Mutating a minibinder against Calidithermus CarD

The target is the RNA polymerase-binding transcription factor CarD from Calidithermus.

Target sequence: MREYRPGDKVVLPPYGVGVVSGIAQRTISGSERDYYQVDFPGTRSKAYVPVEAPQITRMRPALGPDEIPQILHLLREGRLPLPRQWAARHRRTTEILAEGDPYRIATLAGQLRAWDLEKGLPDLDRQAFRRAMHLLAEEIAQVMEVSLDEARALFEDAWGEELN

Starting minibinder sequence: MSEEEDEKIVEKYMKELKKRYKSVKKMYKEVQKELKDAKKKFKEDPDDDVEEDIENAEYDLRSFKREMRHLRRLMNSPPPLQANPRGRGRR

This is the structural model for those sequences.
């Protein structure tokens, strides 16, 4: 039973967006298992993810184009309570970025942007914001087949809607 | 990749999972002790800062539990394999 087909765009943390190229059989400790082969053109690397329950590795389908408006909405309006204490906040933002859920990442980015506009961001929170925005840009660029710069322009357009 | 190379990848992957699990479990125990102490302090002298420490610790304990459960699932599942032209610098 297959969940993915060749050509499907997927996200596999920590490697980012890749494309399923097929199924390969691998033998580990005498046990043969089927694996999705996932190619990551940006880094020229490959990964093999077990066909049975691939979500355990946190592999997921990439966003569909119809989901992108909700991501842009969360960048504008998303808010996420964050601890005032630096250590707790760092652990929480690191967890969100590592899990790789684009909706949570966009909500985090929305909160960090709001904070930045109000009073500026401390250095590590700015790094988390930049990482969040890069992850979203990378996936959206792949989904919409545009450049990273074009994907980032979508974010700036979304934030510009607040002025009107 | 050969079967021998795959088995070496798996061994390294499992070793890293076990190390991460032990690290998270250690943090869990440390925060669990800190939470117990903070609750005792709050009962004796309620304070908004101590209440926030309690809330953050409780969140962290739930997060550590989720991570330990995730790592346990990975350790009990068929492992992923990685082939990288430069080797395996991202595990």
């Amino acid at each position: 039973m297959r969940e993915y087909r060749p050509g499907d765009k997927v996200v596999l943390p920590p490697y980012g967006v890749g494309v399923v190229s097929g199924i390969a059989q691998r033998t580990i400790s005498g046990s043969e298992r089927d694996y999705y082969q996932v190619d990551f053109p940006g880094t020229r690397s490959k990964a093999y993810v077990p066909v049975e329950a691939p979500q355990i590795t946190r592999m997921r389908p990439a966003l569909g184009p119809d989901e992108i408006p909700q991501i842009l909405h969360l960048l504008r309006e998303g808010r996420l309570p964050l601890p005032r204490q630096w250590a707790a906040r760092h652990r929480r933002t690191t967890e969100i970025l590592a899990e790789g859920d684009p909706y949570r990442i966009a909500t985090l980015a929305g909160q960090l942007r709001a904070w930045d506009l109000e009073k500026g961001l401390p250095d590590l929170d700015r790094q988390a914001f930049r990482r969040a925005m890069h992850l979203l840009a990378e996936e959206i660029a792949q989904v919409m087949e545009v450049s990273l710069d074009e994907a980032r322009a979508l974010f700036e357009d979304a934030w510009g809607e607040e002025l009107n | 990749m050969s079967e021998e190379e795959d088995e070496k990848i798996v061994e390294k992957y499992m070793k890293e999972l076990k190390k991460r699990y032990k690290s998270v479990k250690k943090m869990y125990k440390e925060v669990q002790k800190e939470l117990k102490d903070a609750k005792k302090k709050f009962k004796e002298d309620p304070d908004d800062d101590v209440e926030e420490d309690i809330e953050n610790a409780e969140y962290d304990l739930r997060s550590f539990k989720r991570e330990m459960r995730h790592l346990r699932r990975l350790m009990n599942s068929p492992p992923p394999l990685q082939a990288n032209p430069r080797g395996r610098g991202r595990r």

All structures and binding effects here are computed rather than measured, and they may be mistaken.

Round 1. D6Y is predicted to render the binder far less potent at binding the target. In the starting design, D6 on the first helix forms a salt bridge with target R26. With tyrosine there, the binder cannot be placed reliably, which suggests that a bulky neutral ring is a poor substitute for the charge pair. The starting design remains the current lead.

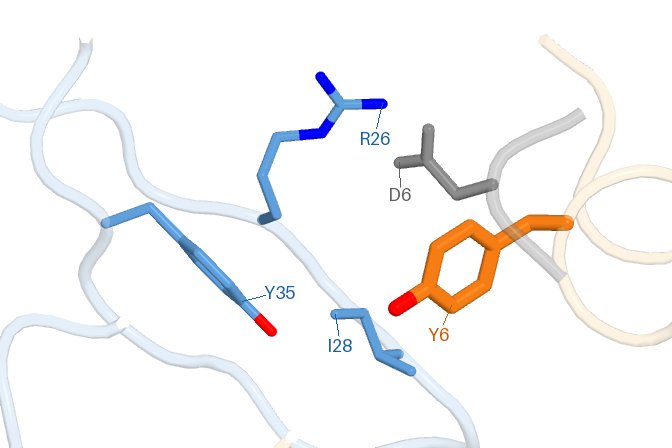
D6Y beside target R26, I28 and Y35, with the old side chain gray, the new one orange and target residues blue. Throughout, dashed lines are the polar contacts of just the one model drawn; the text follows the consensus of the predictions, so the two can differ.

Round 2. Following D60M+A83G, this binder is expected to bind much more weakly. D60, on its second helix, lies against target R91 in a salt bridge, while A83, in its tail loop, shares a backbone hydrogen bond with target K46. The variant has no dependable binding geometry. Methionine removes a charge and glycine may loosen the tail, so either could be responsible. Both are dropped.

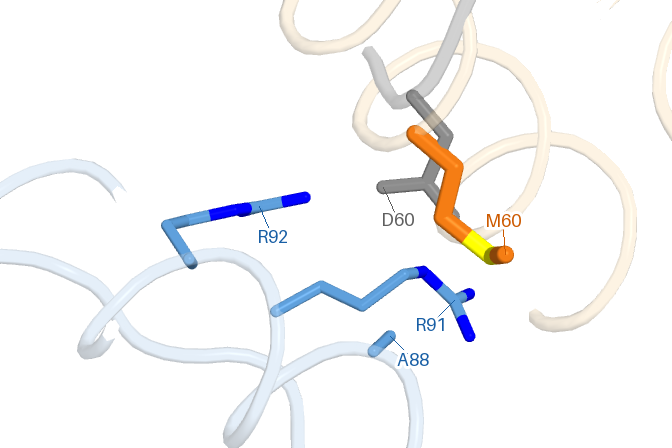
D60M laid onto the earlier design's pose, near target A88, R91 and R92.

Round 3. If the binder takes on R91Q, its predicted engagement with the target is essentially preserved. This R91 is the binder's own last residue, and it makes no lasting contact as either arginine or glutamine. The current lead is unchanged.

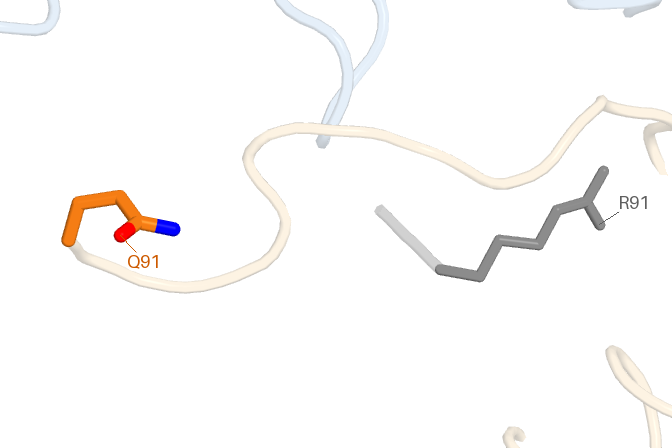
Binder R91Q, with the old binder laid onto the new pose and no target residue near enough to draw.

Round 4. Swapping in H70R is predicted to make the design a stronger binder. H70, on the second helix, rests against target R58 and hydrogen-bonds to it. Arginine still lies along R58 but also reaches target I56, packing against it and bonding to its backbone, which apparently outweighs having two positive charges close together. Elsewhere, binder V31 and E34 engage target R91 and binder Y59 bonds to target R104, while the tail's S77 and P80 lose contacts. H70R is carried forward.

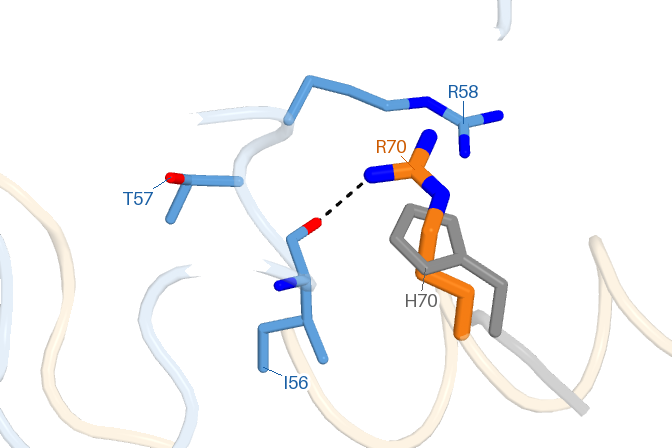
H70R beside target I56, T57 and R58.

Round 5. If we introduce D49L+L81R, the prediction is much looser binding. Binder D49, on the second helix, gives up its salt bridge with target R84. In the tail, L81 had nestled among target R26, I28 and Y48 and paired with the Y48 backbone. Neither replacement holds a contact, and the binder shifts position. Arginine plausibly suits this partly nonpolar site poorly, but the two effects cannot be separated. Neither mutation is kept.

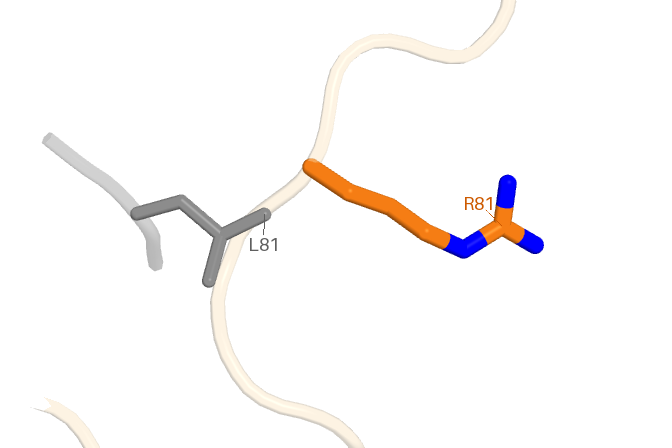
L81R, with the old binder laid onto the new pose and no target residue near enough to draw.

Round 6. R70D renders the modelled binder far less potent at binding the target. Aspartate might seem a natural partner for target R58, yet it makes no stable contact. The packing against target I56 and R58 and the bond to the I56 backbone disappear, as do the other contacts gained in round 4. Aspartate is probably too short, and it cannot donate a hydrogen bond. The current lead keeps R70.

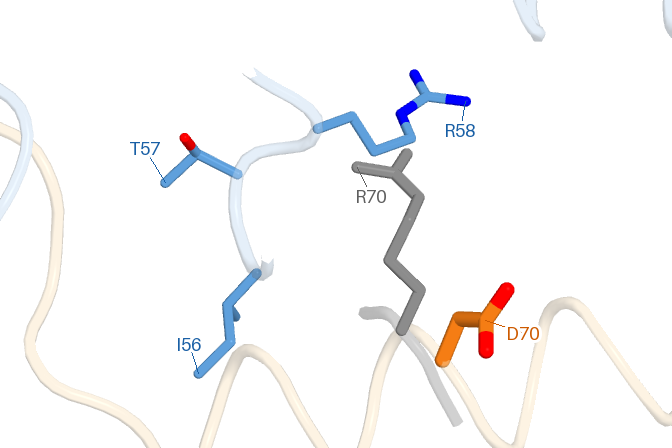
R70D beside target I56, T57 and R58.

Round 7. Following Y59F+A83R, this binder is predicted to bind much more weakly. On the second helix, F59 still leans on target R92 but lacks the hydroxyl that bonded to target R104. Binder R83 retains the backbone bond to target K46, although it brings a positive charge near that lysine. Either change could contribute, and the modest contact loss hardly explains so large a fall. Both are discarded.

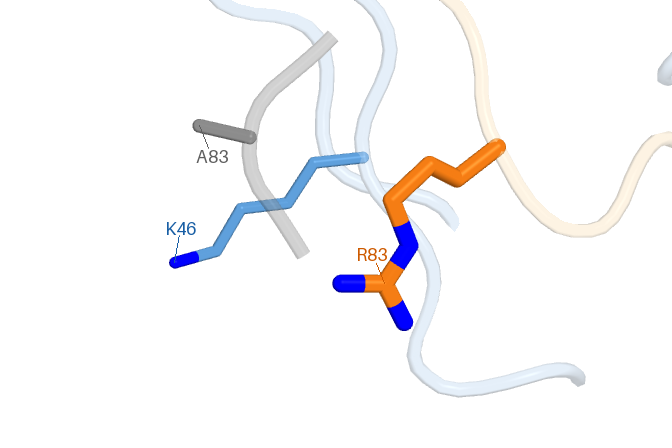
A83R near target K46, with the old binder laid onto the new pose.

Round 8. If the binder takes on D49L+R70W, its engagement is expected to be roughly preserved. L49 replaces the salt bridge to target R84 with packing. W70, like arginine, donates a hydrogen bond to the backbone of target I56 and lies against target R58, suggesting that reach and a donor matter more here than charge. The tolerance of D49L also casts suspicion on L81R in round 5, without proving the case. The current lead stands.

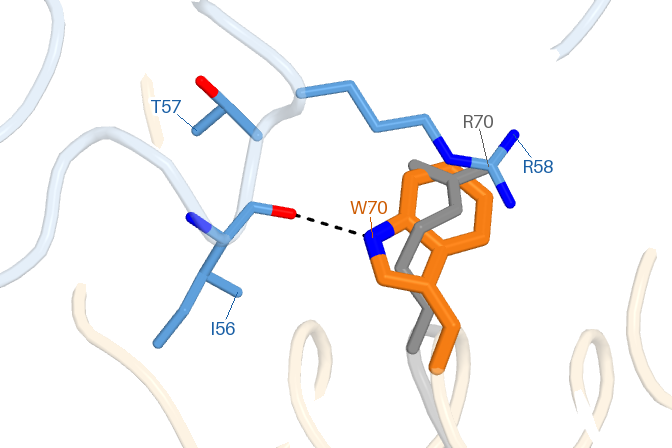
R70W beside target I56, T57 and R58.

Round 9. Swapping in P79M leaves the design an about equally good binder in the prediction. The tail's P79 touches target I28 and uses its backbone to bond to target Y35, whereas methionine only grazes target Y35, Y48 and P50. The proline's contacts seem dispensable, but the mutation brings no gain and is not kept.

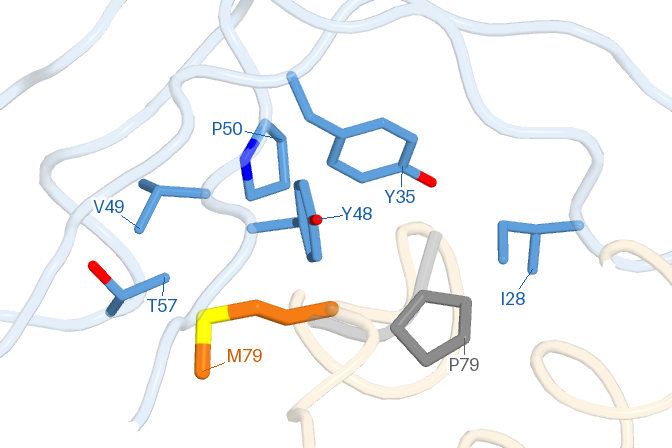
P79M among target I28, Y35, Y48 and P50.

Round 10. If we introduce E34G+D60A, we can expect much looser binding. E34 on the binder's first helix and D60 on its second both form salt bridges with target R91, and without them no convincing complex emerges. As in round 2, the loss of an acid facing R91 is a plausible cause, though glycine may also destabilize the first helix. Both acids stay.

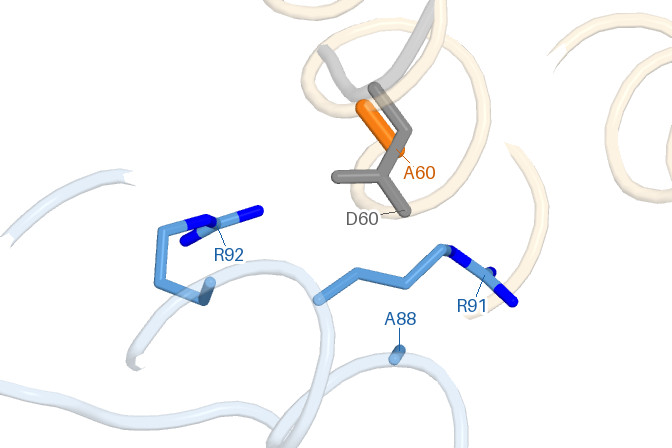
D60A laid onto the earlier design's pose, near target A88, R91 and R92.

Round 11. E67L+L74E is computed to render the binder far less potent at binding the target. Both positions lie on the second helix. L67 loses the salt bridge with target R58, and E74 merely brushes the surface where leucine packed against target I56 and T57. Binder R70 also loses its hold on I56. The pair seems to reverse a useful arrangement of acid facing base and hydrocarbon facing hydrocarbon, and it is dropped.

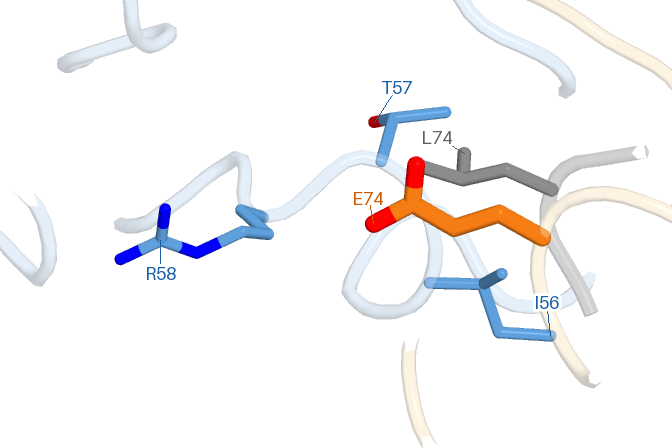
L74E beside target I56, T57 and R58.

Round 12. Following P85V, this binder is predicted to bind about as strongly as before. The tail's P85 rests on target S45, while valine finds no regular partner. Contacts around target R84 rearrange and binder M27 meets target R91, so the loss is either minor or compensated. The current lead keeps proline.

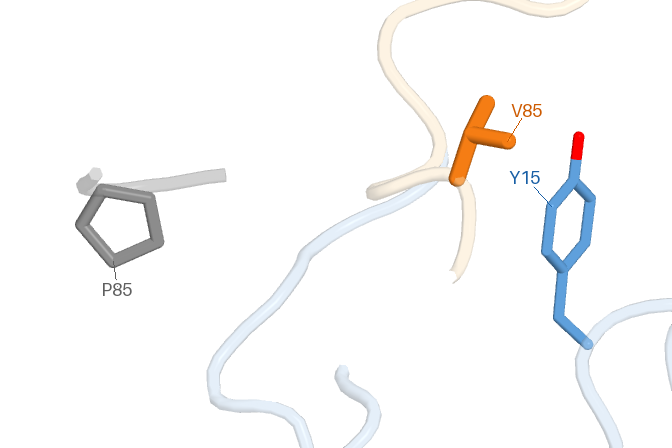
P85V near target Y15, with the old binder laid onto the new pose.

Round 13. If the binder takes on Q82V+N84P, its predicted engagement is enhanced. In the tail, V82 gives up glutamine's hydrogen bond to target Y15 but packs against both Y15 and target A47. Binder position 84 has no persistent contact before or after. Elsewhere, binder D49 and P80 gain packing against target R84 and T57, respectively. Valine may suit the nonpolar strand surface and proline may stiffen the tail, but neither can be credited alone. Both join H70R in the current lead.

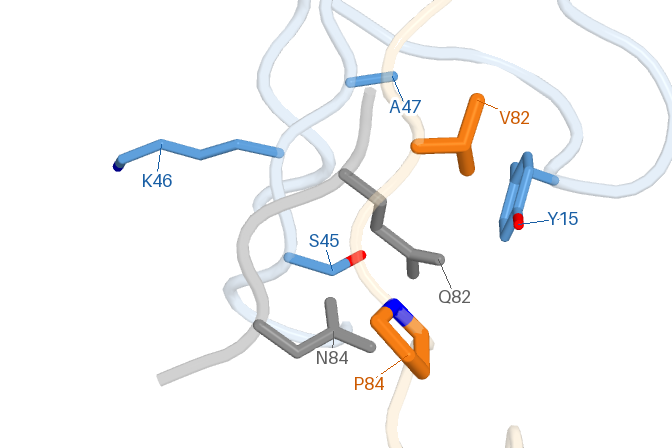
Q82V+N84P beside target Y15, S45, K46 and A47.

Round 14. Swapping in Y59H+P80I is expected to leave the design a comparably good binder. H59 loses tyrosine's bond to target R104 but packs against and hydrogen-bonds to target R92 and E95. In the tail, I80 touches target T57 as proline did. The R104 bond therefore looks inessential, at least when a polar ring makes other bonds. Neither mutation is adopted.

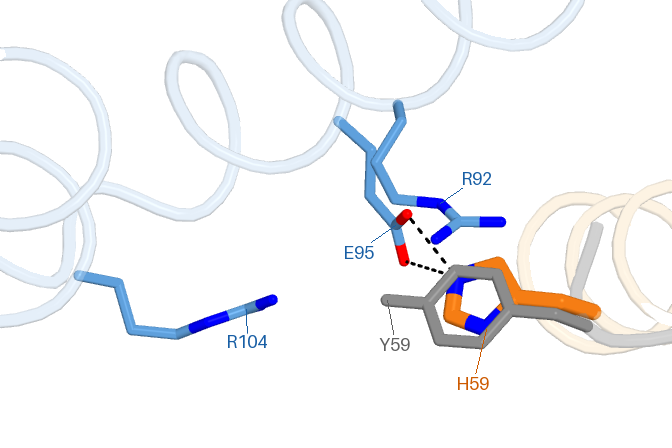
Y59H beside target R92, E95 and R104.

Round 15. If we introduce V10W, the modelled result is looser binding. Both valine and tryptophan on the first helix pack against target I28. Some contacts appear elsewhere, but binder E52 loses its packing and backbone bond with target R84, and binder Y59 loses its bond to target E95. The larger ring may nudge the helices out of their favored seating. V10 stays.

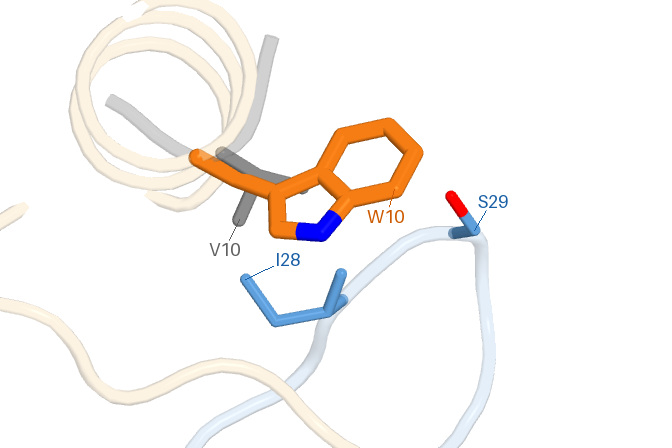
V10W beside target I28 and S29.

Round 16. L74K+P78E is predicted to render the binder far less potent at binding the target. The tail's E78 keeps proline's packing against target R33 and P50, and adds a salt bridge to R33 and a hydrogen bond to target Y35. K74, however, only skims target I56, where leucine sat against both I56 and T57. Together with round 11, this suggests that position 74 needs a nonpolar side chain, although a more flexible tail could also contribute. Both mutations are discarded.

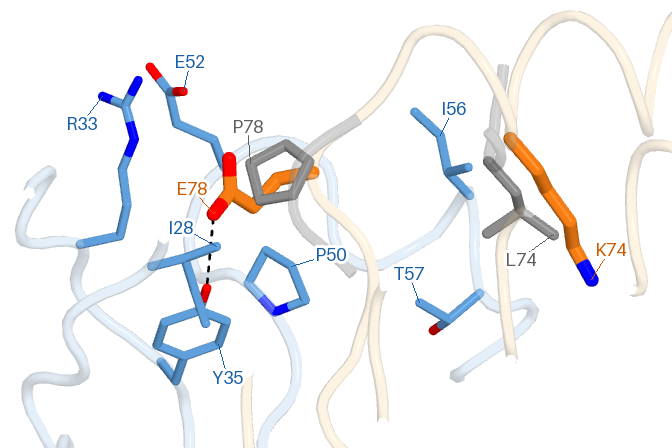
L74K+P78E with target R33, Y35, P50, I56 and T57.

Round 17. Following R86E, this binder is expected to bind about as strongly as before. Neither side chain at this tail position stays in contact with the target, which probably explains why reversing the charge matters little, despite some contact changes along the helices. The mutation is not kept.

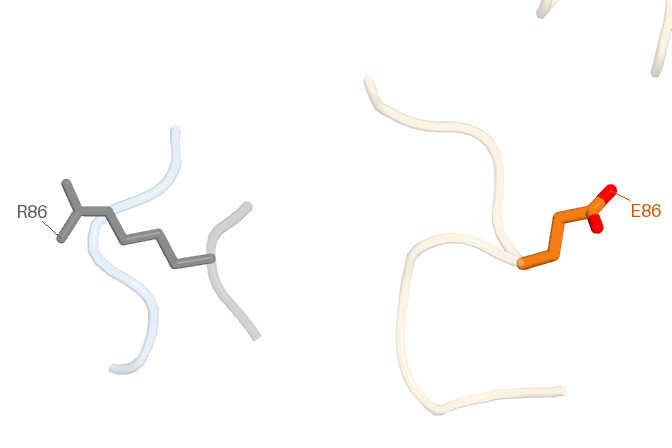
R86E, with the old binder laid onto the new pose and no target residue near enough to draw.

The best design overall carries H70R+Q82V+N84P. It is predicted to bind far better than the starting design, and its interface is modelled with confidence.

Final sequence: MSEEEDEKIVEKYMKELKKRYKSVKKMYKEVQKELKDAKKKFKEDPDDDVEEDIENAEYDLRSFKREMRRLRRLMNSPPPLVAPPRGRGRR

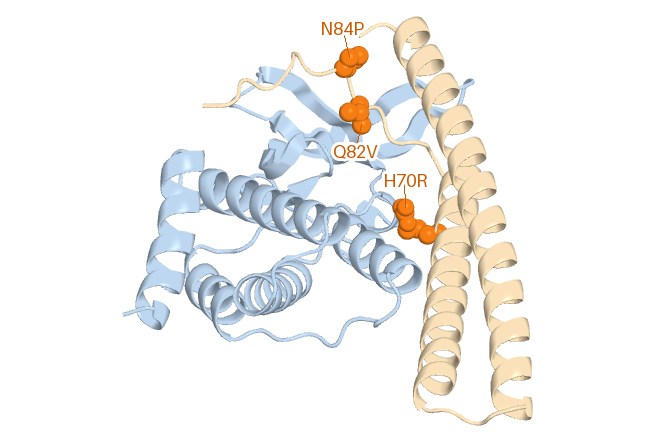
The whole final complex, with the target pale blue, the binder pale orange and the side chains of H70R+Q82V+N84P as orange spheres.

Against this arginine-rich face of CarD, the predictions favor well-placed acids: binder D6 facing target R26, E34 and D60 facing target R91, and E67 facing target R58. Of these, only D6 is tested alone. At binder position 70 they favor a large hydrogen-bond donor that reaches the backbone of target I56, and at position 59 a ring able to form hydrogen bonds.

They also favor moderately sized nonpolar side chains: binder V10 against target I28, L74 against target I56 and T57, L81 against target I28 and Y48, and V82, accompanied by P84, against target Y15 and A47. The changes to avoid are removing the acids above, enlarging position 10 to tryptophan, placing aspartate at 70 and, judging from paired mutations, putting a charge at 74 or 81 or combining F59 with R83. The substitutions tried at binder positions 79, 85, 86 and 91 make little predicted difference.